# A nanobody against a Fulvivirga HTH domain-containing protein

The surface this nanobody comes to cover is a patch of helix, short strands and connecting loops on an HTH domain-containing protein from Fulvivirga. Nothing here is measured at the bench: structures and binding outcomes alike are computational predictions.

Target sequence: MTNDEKRNLYLRLDRMIRMKYKGGASALANRLGVSRSTFFRCIEEMKSMGAPIYYNELSQRYCYEEEGSFAFGFIRDITLERRD

Starting nanobody (VHH): EVQLVESGGGLVQAGGSLRLSCAASGRGIRLNEMGWFRQAPGKERTFVARIEWSSGRTYYADSVKGRFTISRDNAKNTVYLQMNSLKPEDTAIYYCAAEVIISPTFVKVYWGQGTQVTVSS

Computed backbone of the complex, before any changes:
């Protein structure tokens, strides 16, 4: 998986969390077009970068424990035509 | 700042009824969902029922459909659980949960302390 593909995966999951998309690991993995194992790895990677992700049992979706959003590190110039 | 106050638990014979209440208190609360979970000794906490606050749409665990009814009082920020035809397997600590809208992109979940329901055979 390229750095751009991984970055897009993190941004999409962040957006799903902030937009209150319902569903557990299987549902979100399907929406992302990845396996459950890749989904869990994505979650753990985002947590290691400080994202306070948890599963909300009441509303049946992934949420943040604190208000915020996932932010990127440095973006290289070779991505000048990237979609925003 | 949001507090959940539960009431209505107790001891009841099988076939009996109980009504649980949970009031959410705090200034300017905007509720998104409220619901009930339960935890029997030595088991994981499980979903019982929930209600979407604005629509009033309800959802139930299969094990309680037809016997339990969740309802709300919008003016009092209070959710109720009417439990009928109680069985010994309904014995558990019942927890109230409330999802509060903090901002357009952030919600926070609050939990009550739990109330014991014991159904004797």
């Amino acid at each position: 998986m390229t750095n751009d593909e991984k970055r897009n995966l993190y941004l999409r999951l962040d957006r799903m969390i902030r937009m209150k998309y319902k569903g557990g690991a299987s549902a979100l993995a399907n929406r992302l077009g990845v396996s459950r194992s890749t989904f869990f790895r994505c979650i753990e990677e985002m947590k290691s970068m400080g994202a306070p992700i948890y599963y909300n049992e009441l509303s049946q979706r992934y949420c943040y424990e604190e208000e915020g959003s996932f932010a990127f590190g440095f973006i290289r110039d070779i991505t000048l035509e990237r979609r925003d | 700042e949001v507090q959940l106050v539960e009431s209505g638990g107790g001891l009841v014979q099988a076939g009996g009824s109980l009504r649980l209440s949970c009031a959410a208190s705090g200034r300017g609360i905007r509720l998104n969902e409220m619901g009930w979970f339960r935890q029997a000794p030595g088991k994981e906490r499980t979903f019982v029922a929930r209600i979407e606050w604005s629509s009033g749409r309800t959802y139930y665990a299969d094990s309680v459909k037809g016997r339990f009814t969740i309802s709300r009082d919008n003016a009092k920020n209070t959710v109720y659980l009417q439990m009928n035809s109680l069985k010994p397997e309904d014995t558990a600590i019942y927890y109230c949960a409330a999802e509060v809208i903090i901002s357009p992109t952030f919600v926070k979940v609050y939990w009550g302390q739990g109330t014991q329901v014991t159904v004797s055979s």

On the target, the patch takes in Arg18 on a helix and the loop residues Lys20 and Lys22. Strands contribute Tyr54, Asn56, Gln60, Arg61, Cys63 and Tyr64, while further loops carry Glu57, Leu58 and Ser59, and the run of Glu65, Glu66 and Glu67.

Numbering is sequential along each chain and follows no antibody scheme. A script chooses the substitutions, always in the binder, and each round is compared with the running best. At first that is the starting nanobody, which the model cannot place reliably on the target.

## Positions across the three CDRs

Round 1. For the p.Glu33His variant, in CDR1, the predicted binding affinity declines. A negative charge gives way to a largely neutral ring, but neither version settles into a dependable position, so there are no contacts to explain the drop.

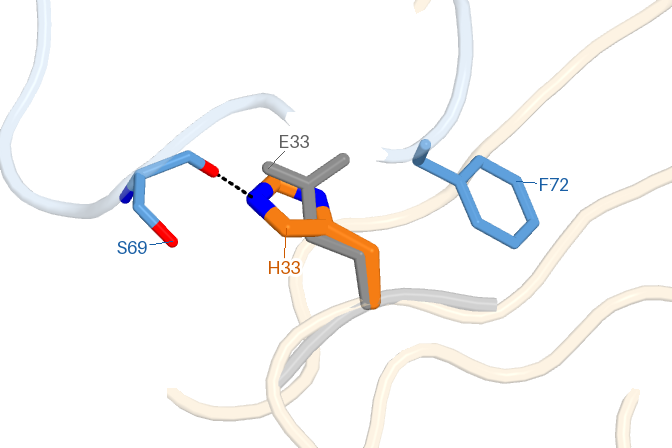
The binder's p.Glu33His near target Ser69 and Phe72, with the old side chain gray, the new one orange and target residues blue. In every panel, a dashed line is a polar contact in that particular model; the discussion ignores those that don't recur across predictions.

Round 2. The binder bearing p.Arg50Ser, in CDR2, is predicted to engage the target less tightly than the running best does. A long cationic side chain shrinks to a small hydroxyl-bearing one. The placement stays uncertain, and the cause with it.

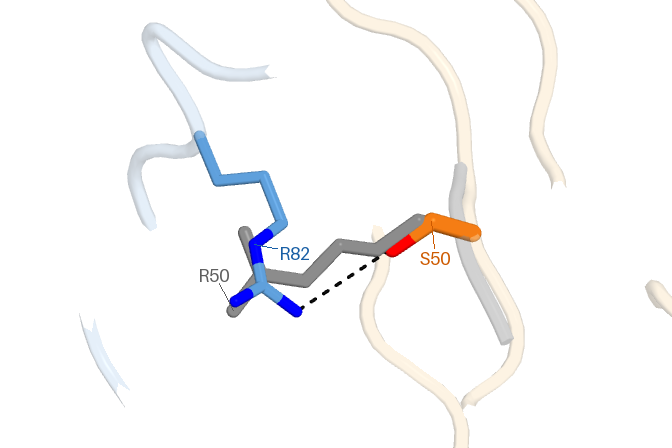
The binder's p.Arg50Ser with target Arg82.

Round 3. The CDR3 pair p.Glu99Leu and p.Phe106Pro weakens predicted affinity for the target. One removes a charge, while the other removes an aromatic ring and constrains the backbone. Without a trustworthy complex, I cannot say which matters.

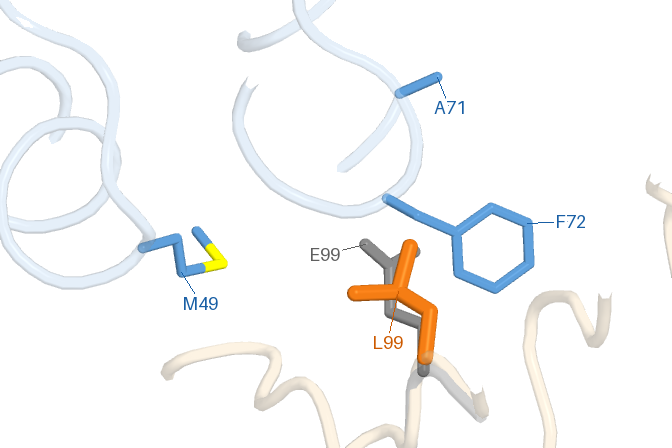
The binder's p.Glu99Leu with target Met49, Ala71 and Phe72.

Round 4. The change to the binder is p.Arg50Thr, and the computed outcome for binding is a decline. Threonine, like serine, is short and polar, and it too leaves the binder without a defined position. The starting sequence remains the running best.

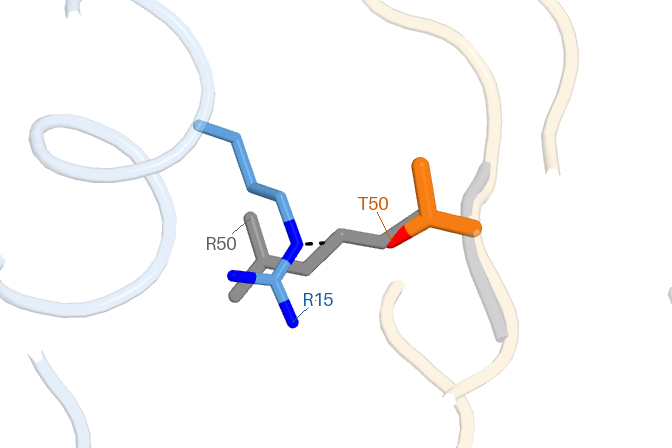
The binder's p.Arg50Thr with target Arg15.

Round 5. Swap in p.Glu33His, p.Ile101Ser and p.Val107Thr, and the nanobody ends up a stronger binder in the prediction. There is now a credible complex to read. Binder His33 rests against target Leu58 and Ser59. In CDR3, Ser101 grazes target Lys20, while Thr107 lies against that lysine and hydrogen-bonds to target Arg61.

Threonine has nearly the shape of valine but adds a hydroxyl, which plausibly suits this basic patch. Since p.Glu33His alone lost ground, the gain seems to need at least one CDR3 change, though no single substitution can take the credit. All three are carried forward.

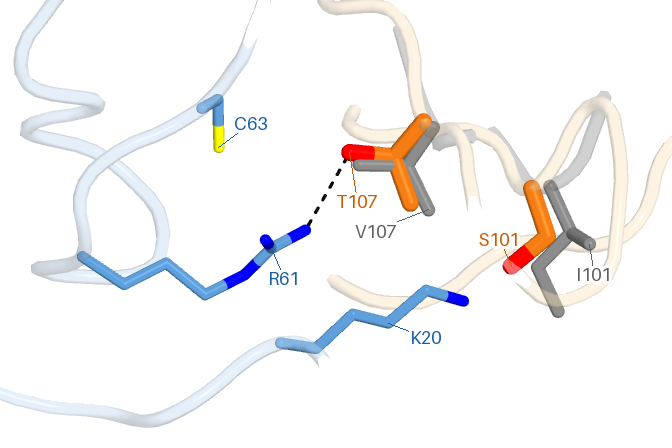
The binder's p.Val107Thr and p.Ile101Ser with target Lys20, Arg61 and Cys63.

## The Leu58 loop and the basic patch

Round 6. With p.Arg50Lys and p.Ala98Met, predicted binding is much worse. In the running best, binder Arg50 lies along target Leu58 and Gln60, hydrogen-bonding to the backbone of the former and also to the latter. Ala98, in CDR3, just reaches Leu58.

The variant has no reliable placement. Lysine keeps the charge but has a different hydrogen-bonding geometry, and methionine may crowd the leucine; either could contribute.

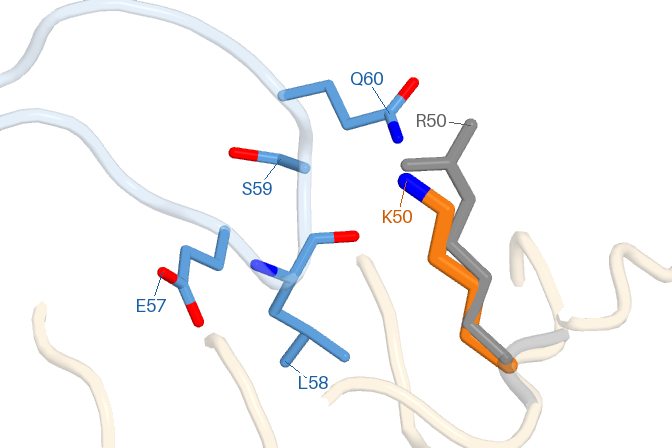
The binder's p.Arg50Lys with target Glu57, Leu58, Ser59 and Gln60.

Round 7. For the variant with p.Glu52Asp and p.Thr105Tyr, the predicted affinity falls sharply. Binder Glu52, in CDR2, forms a salt bridge with target Lys22, and Thr105, in CDR3, sits against target Arg18. The new model is too uncertain to show either contact. Aspartate is a methylene shorter and may not reach the lysine, while tyrosine may be too large for threonine's place.

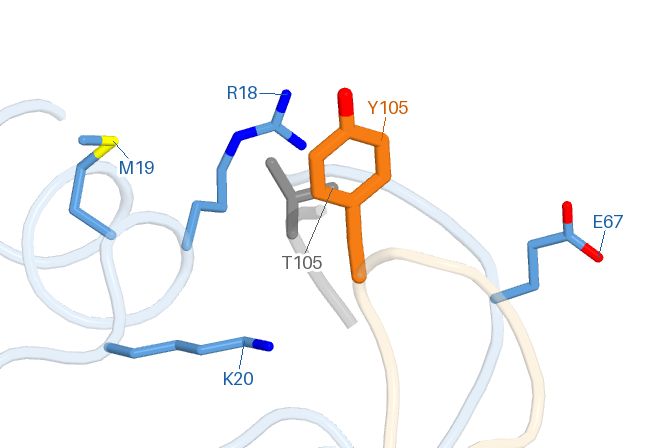
The binder's p.Thr105Tyr with target Arg18, Met19, Lys20 and Glu67.

Round 8. The binder bearing p.His33Ala is expected to engage the target far less tightly than the running best does. Alanine removes the ring that rests on target Leu58 and Ser59, and the complex is no longer well defined. This single change shows that His33 matters in the present background, probably by covering that loop, although it did not help on its own in round 1.

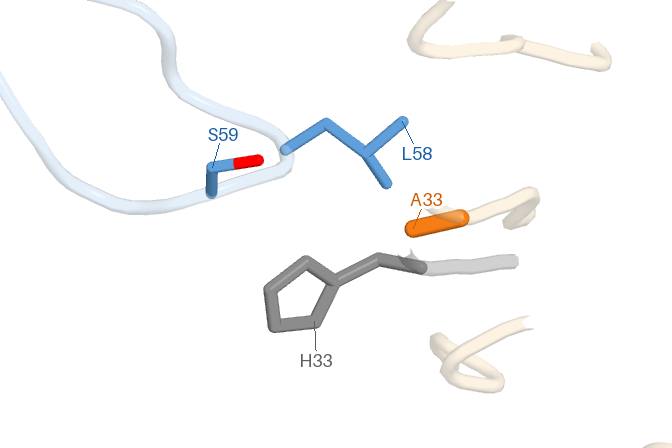
The binder's p.His33Ala with target Leu58 and Ser59.

## The glutamate stretch

Round 9. In CDR3, p.Phe106Gln greatly weakens predicted affinity for the target. Binder Phe106 lies across target Glu65, Glu66 and Glu67, and with glutamine the model loses a clear binding position. A polar residue might look suitable beside acids, but glutamates also offer methylene groups and backbone, and I suspect the flat ring uses that surface.

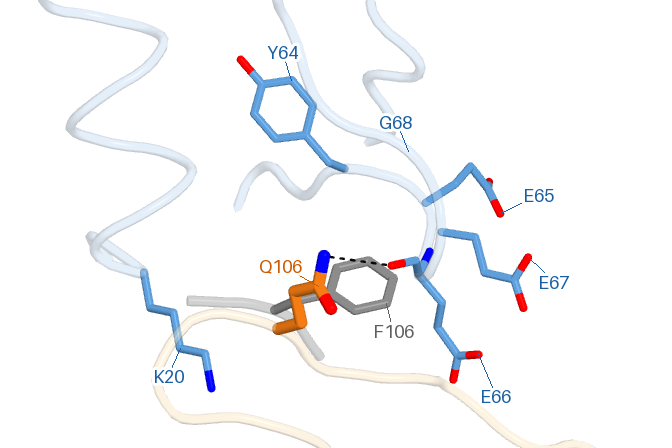
The binder's p.Phe106Gln with target Lys20 and Tyr64 through Gly68.

Round 10. The binder now receives p.Phe106Tyr, and the computed outcome for binding is a steep decline. Tyrosine keeps the ring that lies on the glutamates, yet it gives no dependable complex either. Aromatic character alone is therefore insufficient. Perhaps the hydroxyl has no room or is costly to strip of water, but the contacts do not settle this.

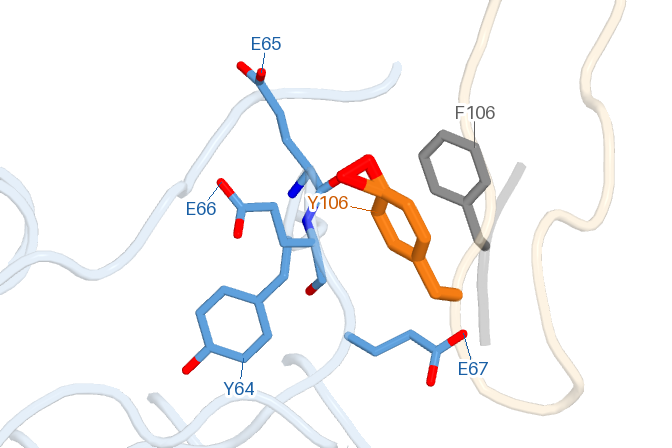
The binder's p.Phe106Tyr with target Tyr64, Glu65, Glu66 and Glu67.

## Around Leu58 and along CDR3

Round 11. Swap in p.Asn32Asp and p.Gly35Leu, both in CDR1, and the nanobody ends up a much weaker binder by prediction. Binder Asn32 brushes target Lys20 and Gly35 brushes target Leu58, whereas the variant cannot be placed with any assurance. An acid near a lysine seems reasonable, so I suspect the leucine, which adds bulk where there was no side chain. The pair does not separate the two.

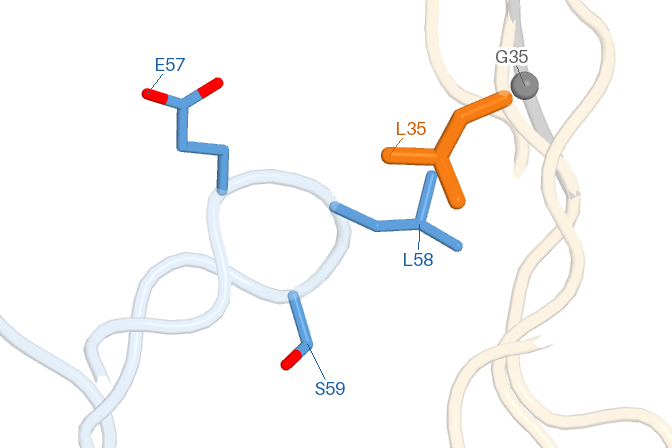
The binder's p.Gly35Leu with target Glu57, Leu58 and Ser59.

Round 12. With p.Ala97Pro, at the base of CDR3, predicted binding is improved. Alanine only just reaches target Leu58, while proline sits properly against it. The compact, nonpolar ring probably fills spare room beside the leucine, and it may also stiffen the start of the loop. Pro97 joins the running best.

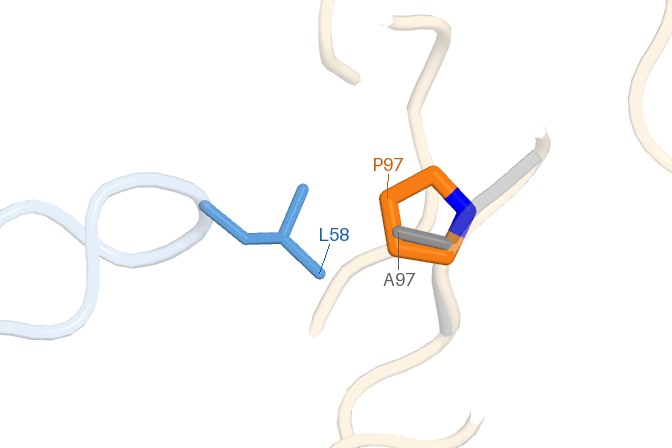
The binder's p.Ala97Pro with target Leu58.

Round 13. For the variant with p.Gly35Leu, p.Glu52Asp and p.Ser103Asp, the modelled affinity drops steeply. In the running best, binder Gly35 is close to target Leu58, Glu52 pairs with target Lys22, and Ser103 hydrogen-bonds to target Glu67. The variant yields no credible arrangement.

Aspartate at 103 would put a negative charge against a glutamate, so repulsion is plausible. The other two substitutions have both appeared in losing combinations, however, and the blame cannot be assigned.

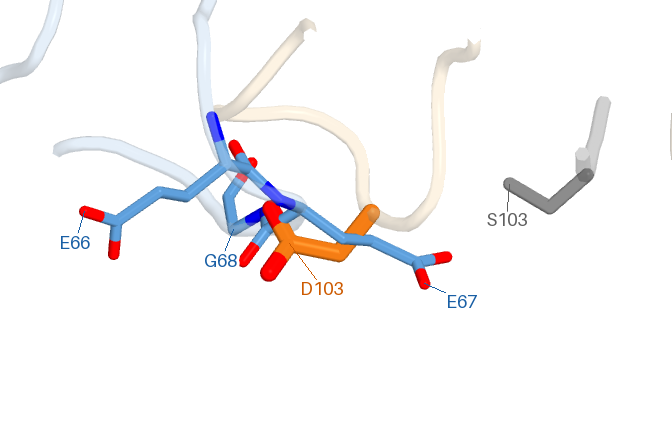
The binder's p.Ser103Asp with target Glu66, Glu67 and Gly68.

Round 14. The binder bearing p.Pro104Arg and p.Phe106His is predicted to engage the target far less tightly than the running best does. The backbone of binder Pro104 hydrogen-bonds to target Lys20, and Phe106 covers the glutamates; after the change, the binding position is unresolved. Arginine may loosen the loop and brings positive charge near a lysine, while histidine offers a smaller, more polar ring than phenylalanine.

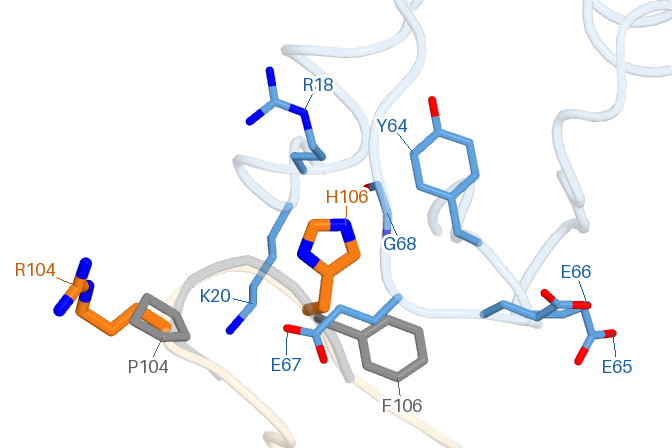
The binder's p.Phe106His and p.Pro104Arg with target Arg18, Lys20 and Tyr64 through Gly68.

Round 15. Together, p.Asn32Arg and p.Val109Ile markedly weaken predicted affinity for the target. Binder Asn32 makes glancing contact with target Lys20, as Val109 in CDR3 does with target Tyr54, Asn56 and Leu58. The variant has no firm placement. Arginine could be repelled by the lysine, or isoleucine's extra carbon could crowd the interface, but such light contacts explain little of so large a loss.

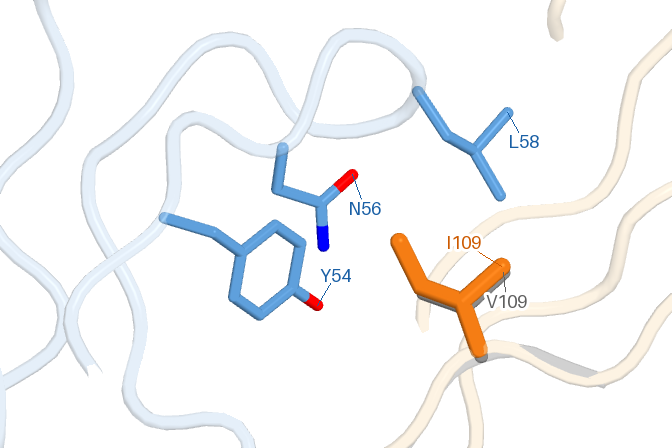
The binder's p.Val109Ile with target Tyr54, Asn56 and Leu58.

Round 16. Three changes are made to the binder, p.Arg50Lys, p.Pro97Gln and p.Phe106Leu, and the computed outcome is a large decline. Binder Arg50 hydrogen-bonds to the backbone of target Leu58 and lies against Leu58 and Gln60. Pro97 also meets Leu58, and Phe106 spans the glutamates.

No reliable complex remains. Lysine alters the hydrogen-bonding group, glutamine puts a polar group beside the target's leucine, and Leu106 lacks a flat face. Any of these could be responsible.

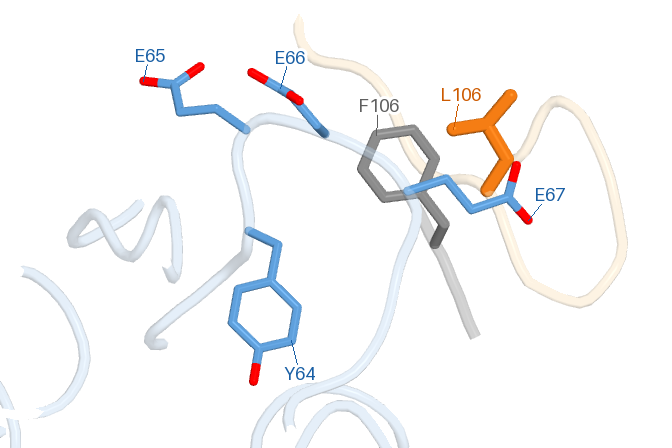
The binder's p.Phe106Leu with target Tyr64, Glu65, Glu66 and Glu67.

## CDR2 and its neighbours

Round 17. Swap in p.Arg50Thr and the nanobody ends up a stronger predicted binder. Threonine keeps both the hydrogen bond to the backbone of target Leu58 and the contact with that residue, while giving up arginine's contact with target Gln60. Binder Tyr59 now lies against Gln60, and framework Phe47 against target Glu57.

My reading is that the shorter side chain lets these aromatic neighbours close in. The same substitution lost in round 4, when there was no settled interface, so its value evidently depends on the background. Thr50 is carried forward.

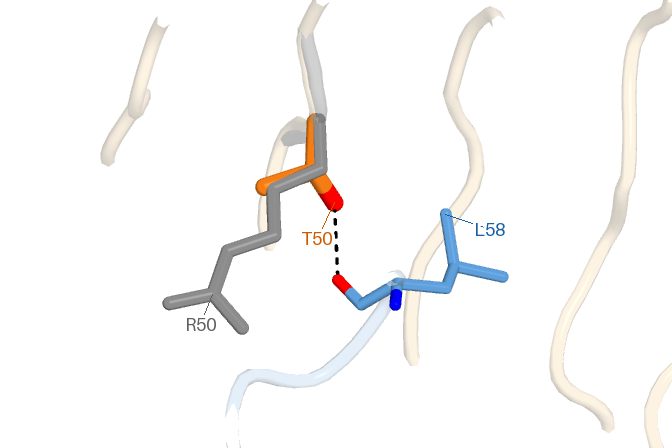
The binder's p.Arg50Thr with target Leu58.

Round 18. With p.Asn32Asp in CDR1 and p.Arg57Ser in CDR2, predicted binding is improved. Binder Asp32 still skims target Lys20 and now also target Ser59. Position 57 makes no consistent contact as either residue, and the backbone hydrogen bond from binder Pro104 to Lys20 is lost.

The contacts do not explain the gain. Both substitutions make the binder more negative, which may suit the target's basic patch. The result also fits the suspicion that Leu35 was the problem in round 11, although the background differs. Both changes are kept.

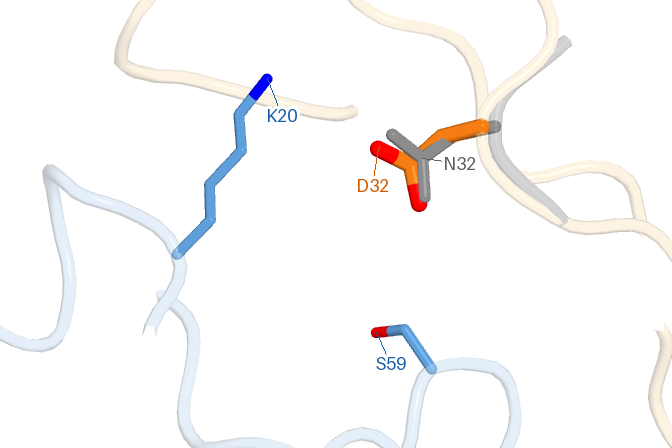
The binder's p.Asn32Asp with target Lys20 and Ser59.

## What this target wants

The best design overall comes from round 18 and carries p.Asn32Asp, p.Glu33His, p.Arg50Thr, p.Arg57Ser, p.Ala97Pro, p.Ile101Ser and p.Val107Thr. It is predicted to bind far better than the starting nanobody, and its interface is modelled with confidence.

Final sequence: EVQLVESGGGLVQAGGSLRLSCAASGRGIRLDHMGWFRQAPGKERTFVATIEWSSGSTYYADSVKGRFTISRDNAKNTVYLQMNSLKPEDTAIYYCPAEVSISPTFTKVYWGQGTQVTVSS

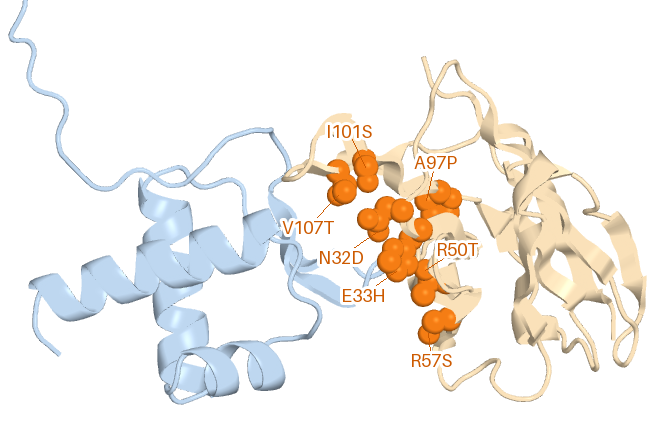
The whole final complex, with the target pale blue, the binder pale orange and the side chains that differ from the start as orange spheres.

The predictions favor a close-fitting surround for target Leu58, supplied by binder His33, Phe37, Thr50 and Pro97. That means a ring at 33, a short hydrogen-bonding side chain at 50 once the interface is established, and a compact nonpolar residue at 97. Aromatic side chains cover the flanks, with binder Phe37 and Phe47 on target Glu57 and binder Tyr59 on target Gln60.

For the target's basic residues, the models favor acids and hydrogen-bonding groups. Target Lys22 forms a salt bridge with binder Glu52 and a hydrogen bond with His33. Target Arg61 hydrogen-bonds to binder Thr107 and forms a salt bridge with Glu99, which also hydrogen-bonds to target Asn56 and Ser59. Binder Thr105 rests against target Arg18.

Along the glutamate stretch, the predictions favor neutral partners: binder Ser103 to hydrogen-bond with target Glu67, and phenylalanine specifically at 106.

The clearest things to avoid are alanine at binder position 33 and glutamine or tyrosine at 106, each of which alone causes a large predicted loss. Bulk at 35, 98 or 105, lysine at 50, a shorter acid at 52, an acid at 103 and arginine at 32 or 104 also look unfavorable, but they appear only in combinations, so those warnings are tentative.